YoaA is a DinG family ATP-dependent helicase from Staphylococcus, and the target here may be a single domain of it. The site combines strands and neighboring loops with a largely hydrophobic helical stretch.

Target sequence: MGMATYAVVDLETTGNQLDFDDIIQIGITFVRNNQIIDTYHSMIRTNLEIPPFIQALTSIEENMLQQAPYFNQVAQEIYDKIKDCIFVAHNVDFDLNFIKKAFKDCNIQYRPKKVIDTLEIFKIAFPTDKSYH

The binder is a nanobody, which starts as: QVQLVESGGGLVQAGGSLRLSCAASGSINLILLQGWYRQAPGKERELVAAIFLLGETKYADSVKGRFTISRDNAKNTVYLQMNSLKPEDTAVYYCNFIVVIEEDEEVKIRDYWGKGTPVTVSS

Computed backbone of the complex, before any changes:
Amino acid sequence: MGMATYAVVDLETTGNQLDFDDIIQIGITFVRNNQIIDTYHSMIRTNLEIPPFIQALTSIEENMLQQAPYFNQVAQEIYDKIKDCIFVAHNVDFDLNFIKKAFKDCNIQYRPKKVIDTLEIFKIAFPTDKSYH
Amino acid sequence: QVQLVESGGGLVQAGGSLRLSCAASGSINLILLQGWYRQAPGKERELVAAIFLLGETKYADSVKGRFTISRDNAKNTVYLQMNSLKPEDTAVYYCNFIVVIEEDEEVKIRDYWGKGTPVTVSS
């Protein structure tokens, strides 16, 4: 078996509601043998208004998306790049559920065999702060 | 089996500099985080600096502007450049790697620690 490729995915969305919000930016870093071997980045056009809170958080404004593709225009390219990768994200259920739904809306079933959530490394790197008492 | 070897510690006068290195032996598929921790006698171990998979860094407030974490992915090595050293920096410095390993067709996160390298900063 060859060495696995890890797809480290970072999404920006119009909000946190899977059924009502869209992906507006996708970044993917591909890692094999602890080396970055490729990257992918795209802004993603949406017909939704971007709430001011989201604009402040992401620094993404509606005019930045006017020339961006809709997800269905890049879906097959993204799928072909990640279909055989281990999916990696921080708080992985968020990114994974959003990208799965975006693919499903394009009639693509994305089902990664292995998924890594990097949220747990924060507990190891930054032990519980007793000031929360 | 992954083993971490620190080097570069020692005795230095206040205001001086040291560069710590930590190299991982063995085959590593993915490193999620590399970090430096320190523990002075009678004190809790504290985070000094960390570098994440995609290059984001974090530092303890007490070392910001004086210490720099860096790495060489090709060598699975992490470094800590320590400038403008103070007696309060005296401690044993430990490196930590958090990695992904594959066991029995499952992916698991494991952490590894070095044995530590002493740093003494004299006035």
């Amino acid at each position: 078996m060859g060495m696995a490729t890890y797809a480290v995915v970072d999404l920006e969305t119009t909000g946190n509601q899977l059924d009502f919000d869209d992906i507006i930016q996708i970044g993917i870093t591909f890692v094999r043998n602890n080396q970055i071997i490729d990257t992918y980045h795209s802004m993603i056009r949406t017909n939704l208004e971007i709430p001011p809170f989201i604009q402040a958080l992401t620094s993404i404004e509606e005019n930045m998306l006017q020339q961006a593709p809709y997800f269905n225009q890049v879906a097959q390219e993204i799928y072909d790049k990640i279909k055989d990768c281990i999916f990696v994200a921080h708080n992985v259920d968020f990114d994974l559920n959003f990208i799965k739904k975006a693919f499903k809306d394009c009639n693509i079933q994305y089902r990664p065999k292995k998924v890594i959530d990097t949220l747990e490394i924060f507990k190891i790197a930054f032990p519980t702060d007793k000031s929360y008492h | 089996q992954v083993q971490l070897v620190e080097s570069g510690g020692g005795l230095v006068q206040a205001g001086g500099s040291l560069r710590l290195s930590c190299a991982a032996s063995g085959s590593i598929n993915l490193i999620l985080l590399q970090g430096w921790y320190r523990q002075a006698p009678g004190k809790e171990r504290e985070l000094v600096a960390a570098i994440f998979l995609l290059g984001e860094t974090k530092y303890a407030d007490s070392v910001k502007g004086r210490f720099t974490i860096s790495r060489d992915n090709a060598k699975n090595t992490v470094y800590l450049q320590m400038n403008s050293l103070k007696p309060e920096d005296t401690a044993v410095y430990y490196c930590n790697f958090i990695v992904v390993i594959e066991e029995d067709e499952e992916v698991k996160i494991r952490d590894y620690w070095g044995k530590g390298t002493p740093v003494t900063v004299s006035s």

Residues are numbered sequentially along each chain, without an antibody numbering scheme. All structures and binding effects here are computed, and none is measured. Each variant is compared with its parent, the best design so far, and every replacement is in the binder.

Q: What happens with Asn29 to Thr in CDR1 and Asp111 to Ile in CDR3?

A: Predicted affinity decreases. Thr29 still lies against target Tyr6 and adds a backbone hydrogen bond with target Asn34, but the binder shifts and its Ile31 loses a hydrogen bond to that same residue. Position 111 makes no lasting contact either way. The parent stays.

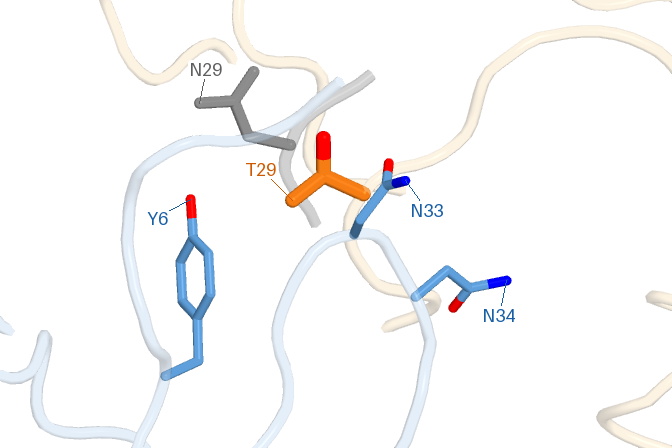
Asn29 to Thr near target Tyr6, Asn33 and Asn34, with the old side chain gray, the new one orange and the target blue. These views use one predicted model apiece and draw its polar contacts as dashes; the text goes by what most predictions agree on, which may be fewer bonds.

Q: How about Leu30 to Tyr in CDR1 and Leu54 to Tyr in CDR2?

A: The pair is predicted to impair binding severely. Tyr30 adds contact with target Val8 and Tyr54 reaches target His90, but binder Leu53, Ile98 and Val100 each lose a hydrophobic contact. The larger rings may disturb packing elsewhere.

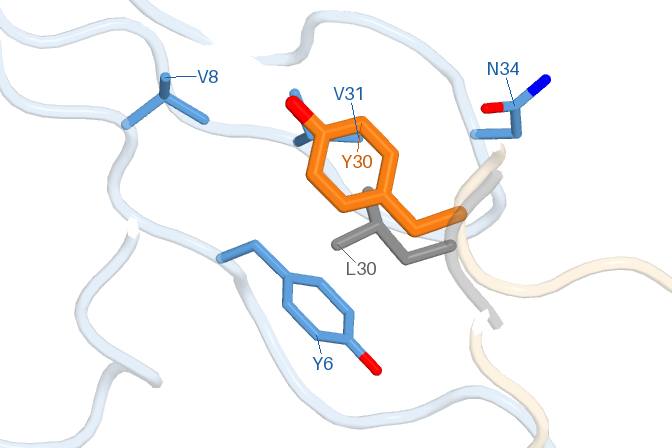
Leu30 to Tyr, with target Tyr6, Val8, Val31 and Asn34.

Q: What follows from Leu33 to Pro in CDR1 and Glu102 to His in CDR3?

A: This is expected to hurt. His102 trades a salt bridge with target Lys114 for a hydrogen bond to target Tyr6, while position 33 moves from target Ala125 to Ile121. The lost charge or proline's constrained backbone could be responsible.

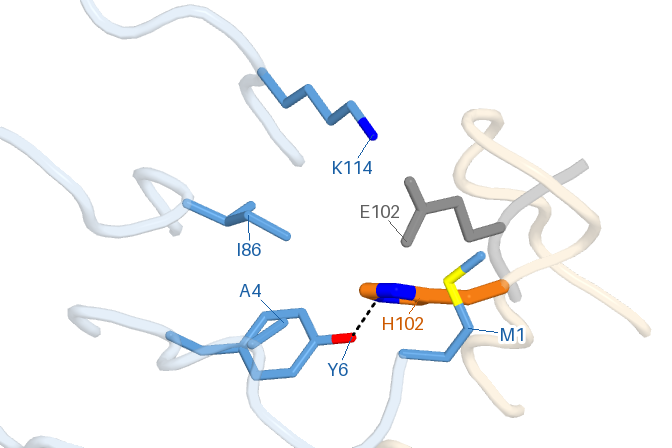
Glu102 to His, with target Ala4, Tyr6, Ile86 and Lys114.

Q: What do Leu32 to Arg and Leu33 to Asn do in CDR1?

A: Predicted affinity decreases sharply. The leucines touched target Ile121 and Ala125, whereas both new residues turn to target Glu120, with Arg32 forming a salt bridge. The binder shifts and loses two contacts with target Phe126, suggesting that the charge pair cannot replace hydrophobic packing.

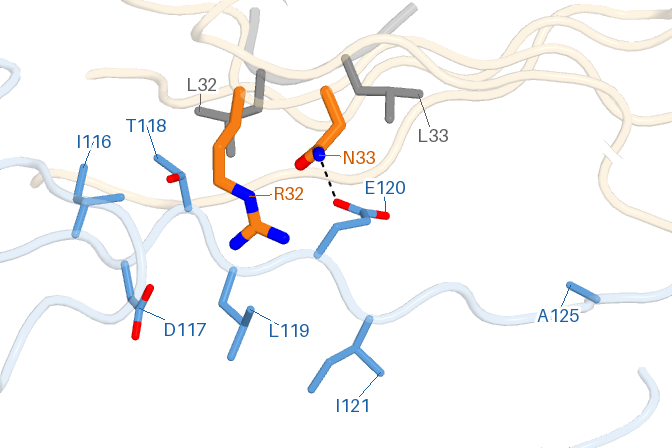
Leu32 to Arg and Leu33 to Asn, with target Thr118, Glu120, Ile121 and Ala125.

Q: How do Phe52 to Leu in CDR2 and Val107 to Pro in CDR3 fare?

A: They are predicted to improve binding, and this variant becomes the parent. Leu52 keeps only target Phe122 of the old ring's partners, but binder Leu33 and Ala50 now reach target Phe126, perhaps because there is more room. Pro107 stays against target Lys114 and exchanges target Ile116 for Ile86.

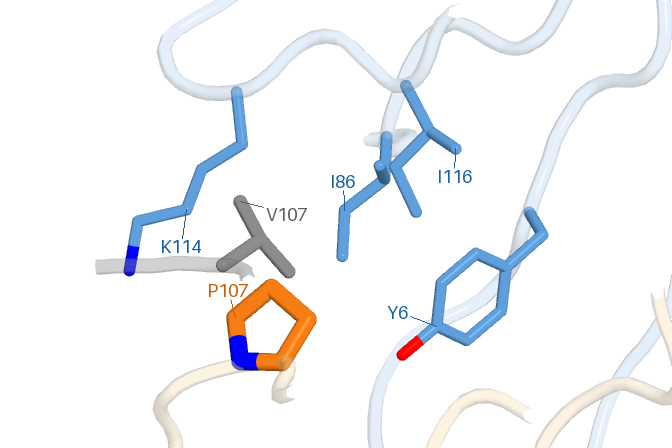
Val107 to Pro, with target Ile86, Lys114 and Ile116.

Q: What about Leu54 to Ile with Glu102 to Leu?

A: The variant is less likely to bind, by the model. Ile54 lets go of target Val8 and Asp10. Leu102 still touches target Ala4 but cannot make glutamate's hydrogen bonds to target Tyr6 and the Met3 backbone. Binder Lys58 also loses its salt bridge with target Asp129.

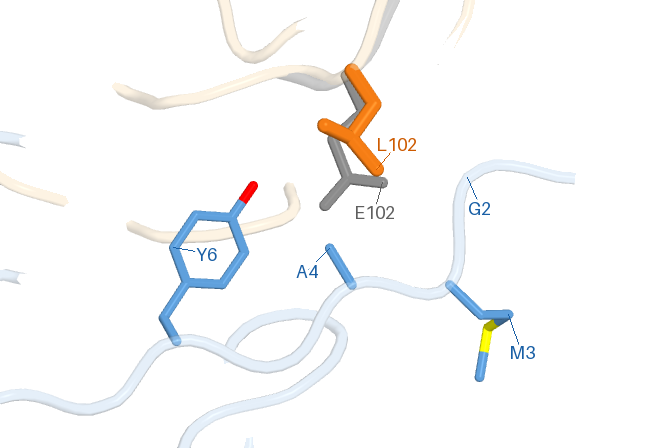
Glu102 to Leu, with target Met3, Ala4 and Tyr6.

Q: What comes of Asn29 to Val with Leu53 to Arg?

A: The combination is predicted to be very harmful. Val29 preserves the old contacts, but Arg53 in CDR2 gives up leucine's packing against target Val8 and only grazes the surface. A charged side chain probably suits this nonpolar spot poorly.

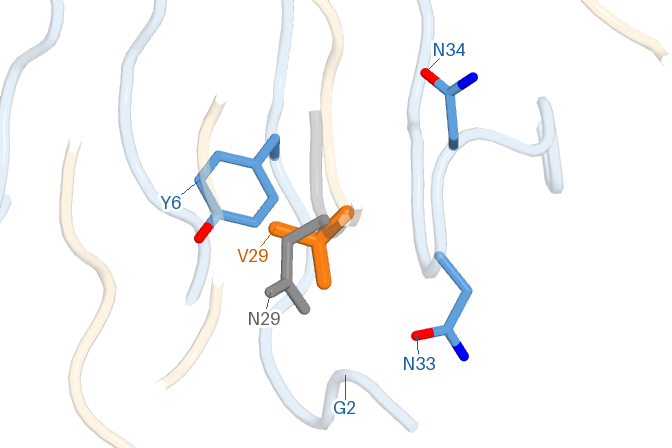
Asn29 to Val, with target Tyr6, Asn33 and Asn34.

Q: How does CDR1 respond to Leu30 to Trp and Ile31 to Ser?

A: Predicted affinity decreases. Trp30 spreads onto target Val8, Asn34 and Val88, while Ser31 keeps the backbone hydrogen bond to target Asn34 but stops packing against it. Binder Asn29 and Leu32 lose contacts too, so the bulky ring may displace its neighbors.

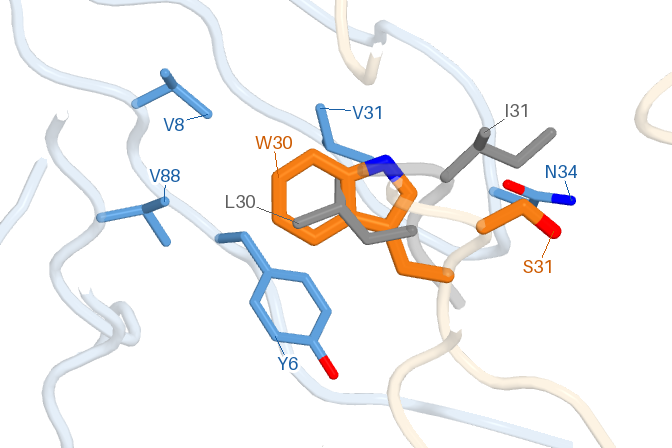
Leu30 to Trp and Ile31 to Ser, with target Tyr6, Val8, Val31, Asn34 and Val88.

Q: What happens with Leu52 to Tyr and Glu106 to Pro?

A: They are expected to hurt. Tyr52 adds contact with target Ile121, but binder Ala50 slips off target Phe126, and Pro106 removes a CDR3 salt bridge with target Lys114. Either the returning ring or the missing charge could matter.

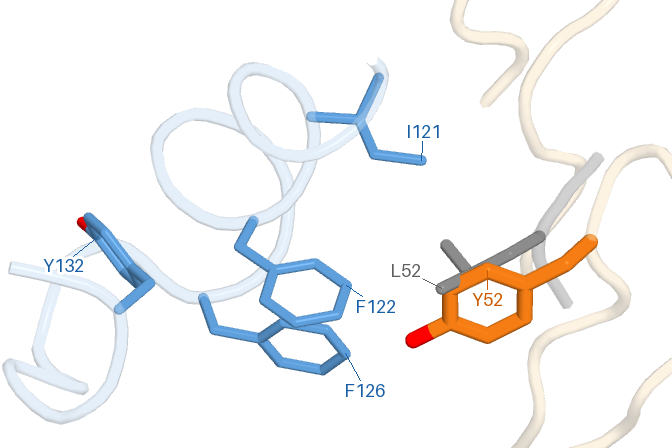
Leu52 to Tyr, with target Ile121, Phe122 and Phe126.

Q: What do Ile98 to Tyr and Pro107 to Val do in CDR3?

A: Predicted affinity increases, and both carry forward. Tyr98 extends from target Ile121 to Ile124, while the restored Val107 returns from target Ile86 to Ile116. Broader coverage of the helix may outweigh losses elsewhere, including binder Tyr37's hydrogen bond to the target Ala125 backbone.

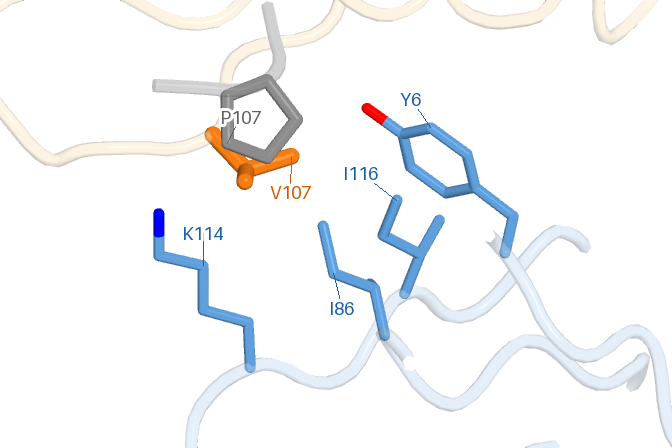
Pro107 to Val, with target Ile86, Lys114 and Ile116.

Q: How about Lys58 to Met in CDR2, together with Glu102 to Arg?

A: By the model, this variant is far less likely to bind. Met58 adds packing against target Phe122, but Arg102 loses the hydrogen bond to target Tyr6 and merely brushes the target's N-terminus. As with histidine and leucine, removing the acid at 102 may be costly.

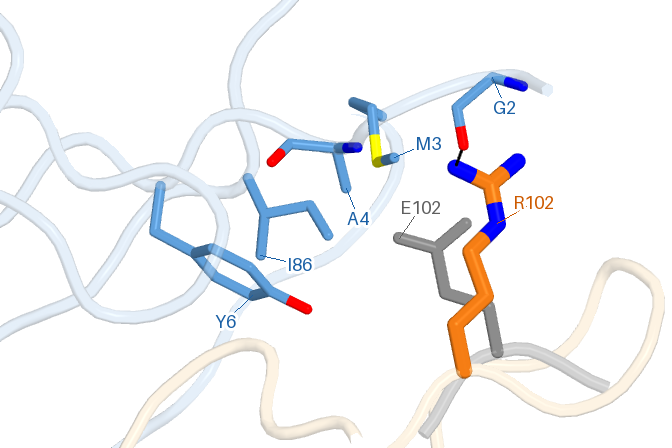
Glu102 to Arg, with target Gly2, Met3, Ala4 and Tyr6.

Q: What follows from Asn29 to Asp and Leu54 to Asn?

A: The pair is expected to help, giving a new parent. Asp29 keeps its contacts and adds a hydrogen bond to target Tyr6, whose hydroxyl is a natural partner for a carboxylate. Asn54 leaves target Val8 and Thr29, while binder Leu30, Leu32 and Leu33 all gain hydrophobic contacts. CDR1 may now sit more snugly.

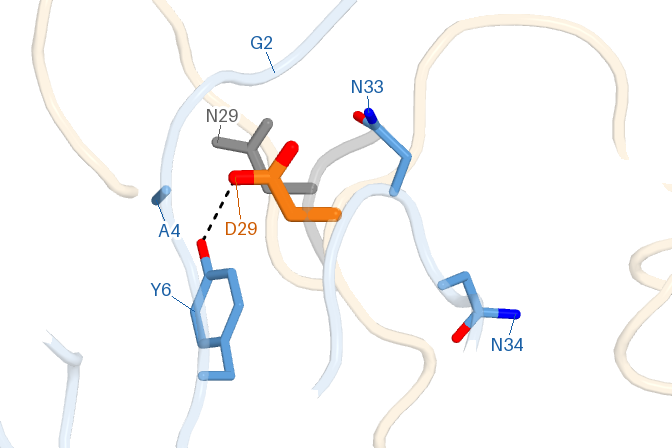
Asn29 to Asp, with target Tyr6, Asn33 and Asn34.

Q: What about Asp29 to Asn with Ile109 to Thr?

A: This is predicted to impair binding. Asn29 gives up the hydrogen bond to target Tyr6, and the smaller, more polar Thr109 in CDR3 scarcely reaches target Ile121, where isoleucine rested. Both losses plausibly contribute.

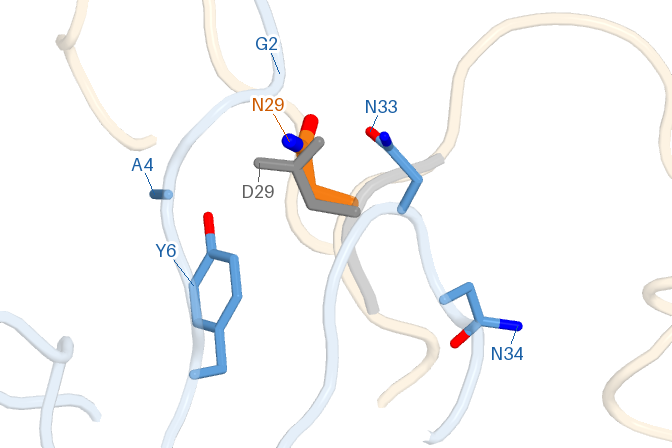
Asp29 to Asn, with target Tyr6, Asn33 and Asn34.

Q: How do Leu33 to Ala and Asn54 to Leu fare?

A: Predicted affinity decreases steeply. Leu33 lay against target Ile121, Phe122 and Phe126, and alanine is too short to do more than skim the first. Leu54 regains target Val8, which apparently cannot compensate.

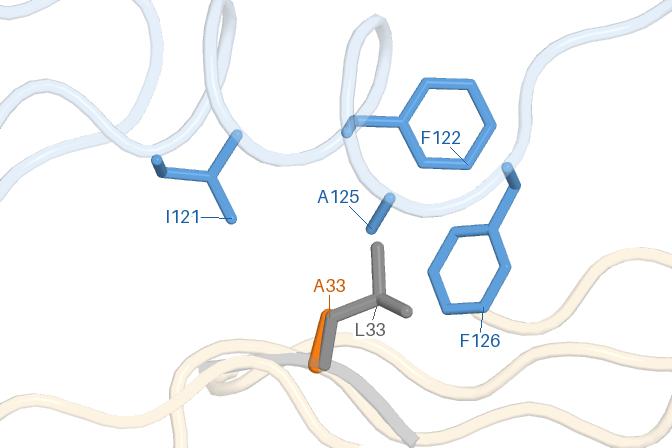
Leu33 to Ala, with target Ile121, Phe122, Ala125 and Phe126.

Q: What comes of Asp29 to Arg and Leu30 to Tyr?

A: They are expected to hurt badly. Arg29 makes backbone hydrogen bonds with target Asn33 and Asn34 but loses both packing and hydrogen bonding with target Tyr6. Tyr30 touches the same residues as leucine, so its extra bulk finds no new partner.

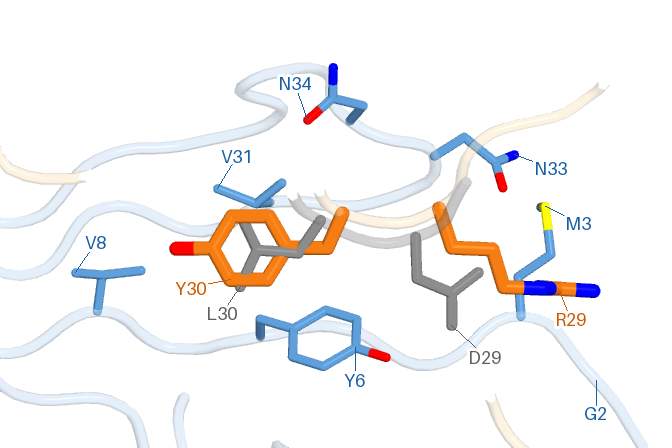
Asp29 to Arg and Leu30 to Tyr, with target Tyr6, Val31, Asn33 and Asn34.

Q: What happens with Ile31 to Leu and Leu33 to Arg?

A: The pair is predicted to be harmful. Leu31 reproduces isoleucine's contacts with target Asn34. Arg33 hydrogen-bonds to the backbone of target Ile121 and Ile124 but abandons target Phe122 and Phe126, again suggesting that leucine suits this helix better.

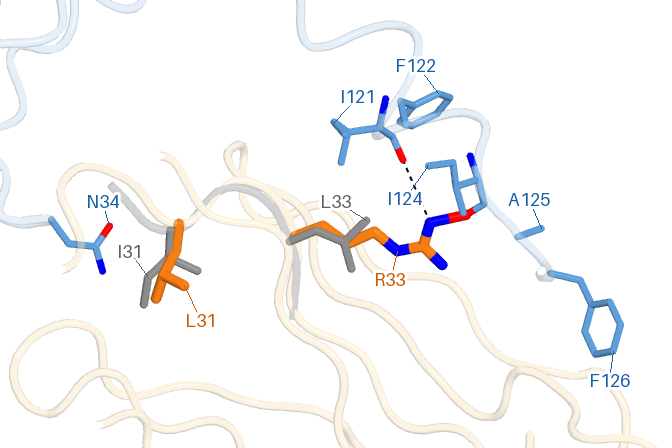
Leu33 to Arg and Ile31 to Leu, with target Asn34, Ile121, Phe122, Ile124 and Phe126.

Q: How about Asp29 to Tyr and Asn54 to Arg?

A: Binding is much less likely, by the model. Tyr29 still touches target Tyr6 but loses the hydrogen bond. Arg54 gains target Val8 and a salt bridge with target Asp10, yet binder Leu30, Leu53 and Glu102 each shed a contact, possibly to accommodate the larger residues.

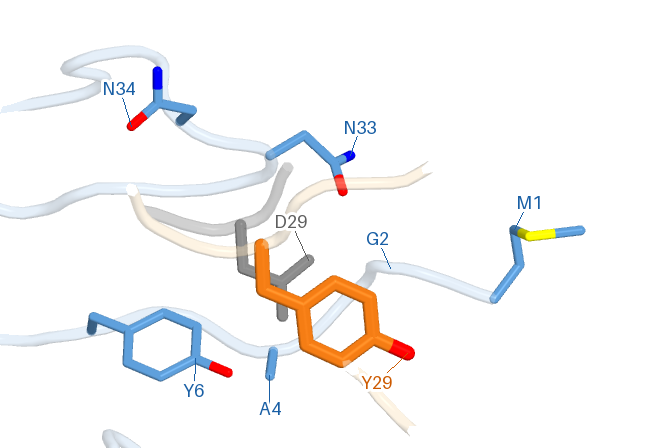
Asp29 to Tyr, with target Tyr6, Asn33 and Asn34.

The best design carries Asn29 to Asp, Phe52 to Leu, Leu54 to Asn and Ile98 to Tyr. It is predicted to bind far better than the start, with a confidently modelled interface.

Final sequence: QVQLVESGGGLVQAGGSLRLSCAASGSIDLILLQGWYRQAPGKERELVAAILLNGETKYADSVKGRFTISRDNAKNTVYLQMNSLKPEDTAVYYCNFYVVIEEDEEVKIRDYWGKGTPVTVSS

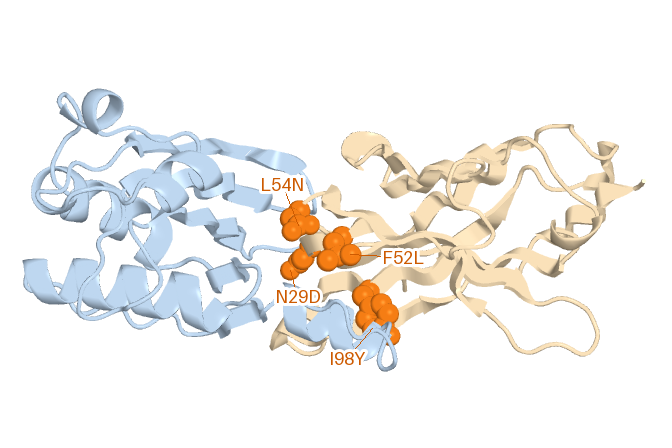
The final complex, with the target pale blue, the binder pale orange and side chains that differ from the start as orange spheres.

What does this target want? Replacements came in pairs, so preferences at single positions are inferences. The predictions favor a hydrophobic center built largely from leucines. Binder Leu30 and Leu53 cover the target's strands around Tyr6, Val8 and Val31. Binder Leu32, Leu33, Leu52, Tyr98 and Ile109 cover the target's Ile121, Phe122 and Phe126 patch.

Around that center, they favor polar partners: binder Asp29 for target Tyr6, binder Glu102 for the target's N-terminal backbone, and binder Lys58 for target Asp129. The backbone of binder residues 29 and 31 holds target Asn34, and a small, polar asparagine serves at binder position 54 with little contact.

In the binder, the predictions argue against aromatic rings at 30 and 52, replacing Leu33, arginine at 32 or 53, and losing the acids at 29 and 102. An added contact or salt bridge is not enough by itself, since several variants gain one while losing packing elsewhere, and their predicted affinity falls.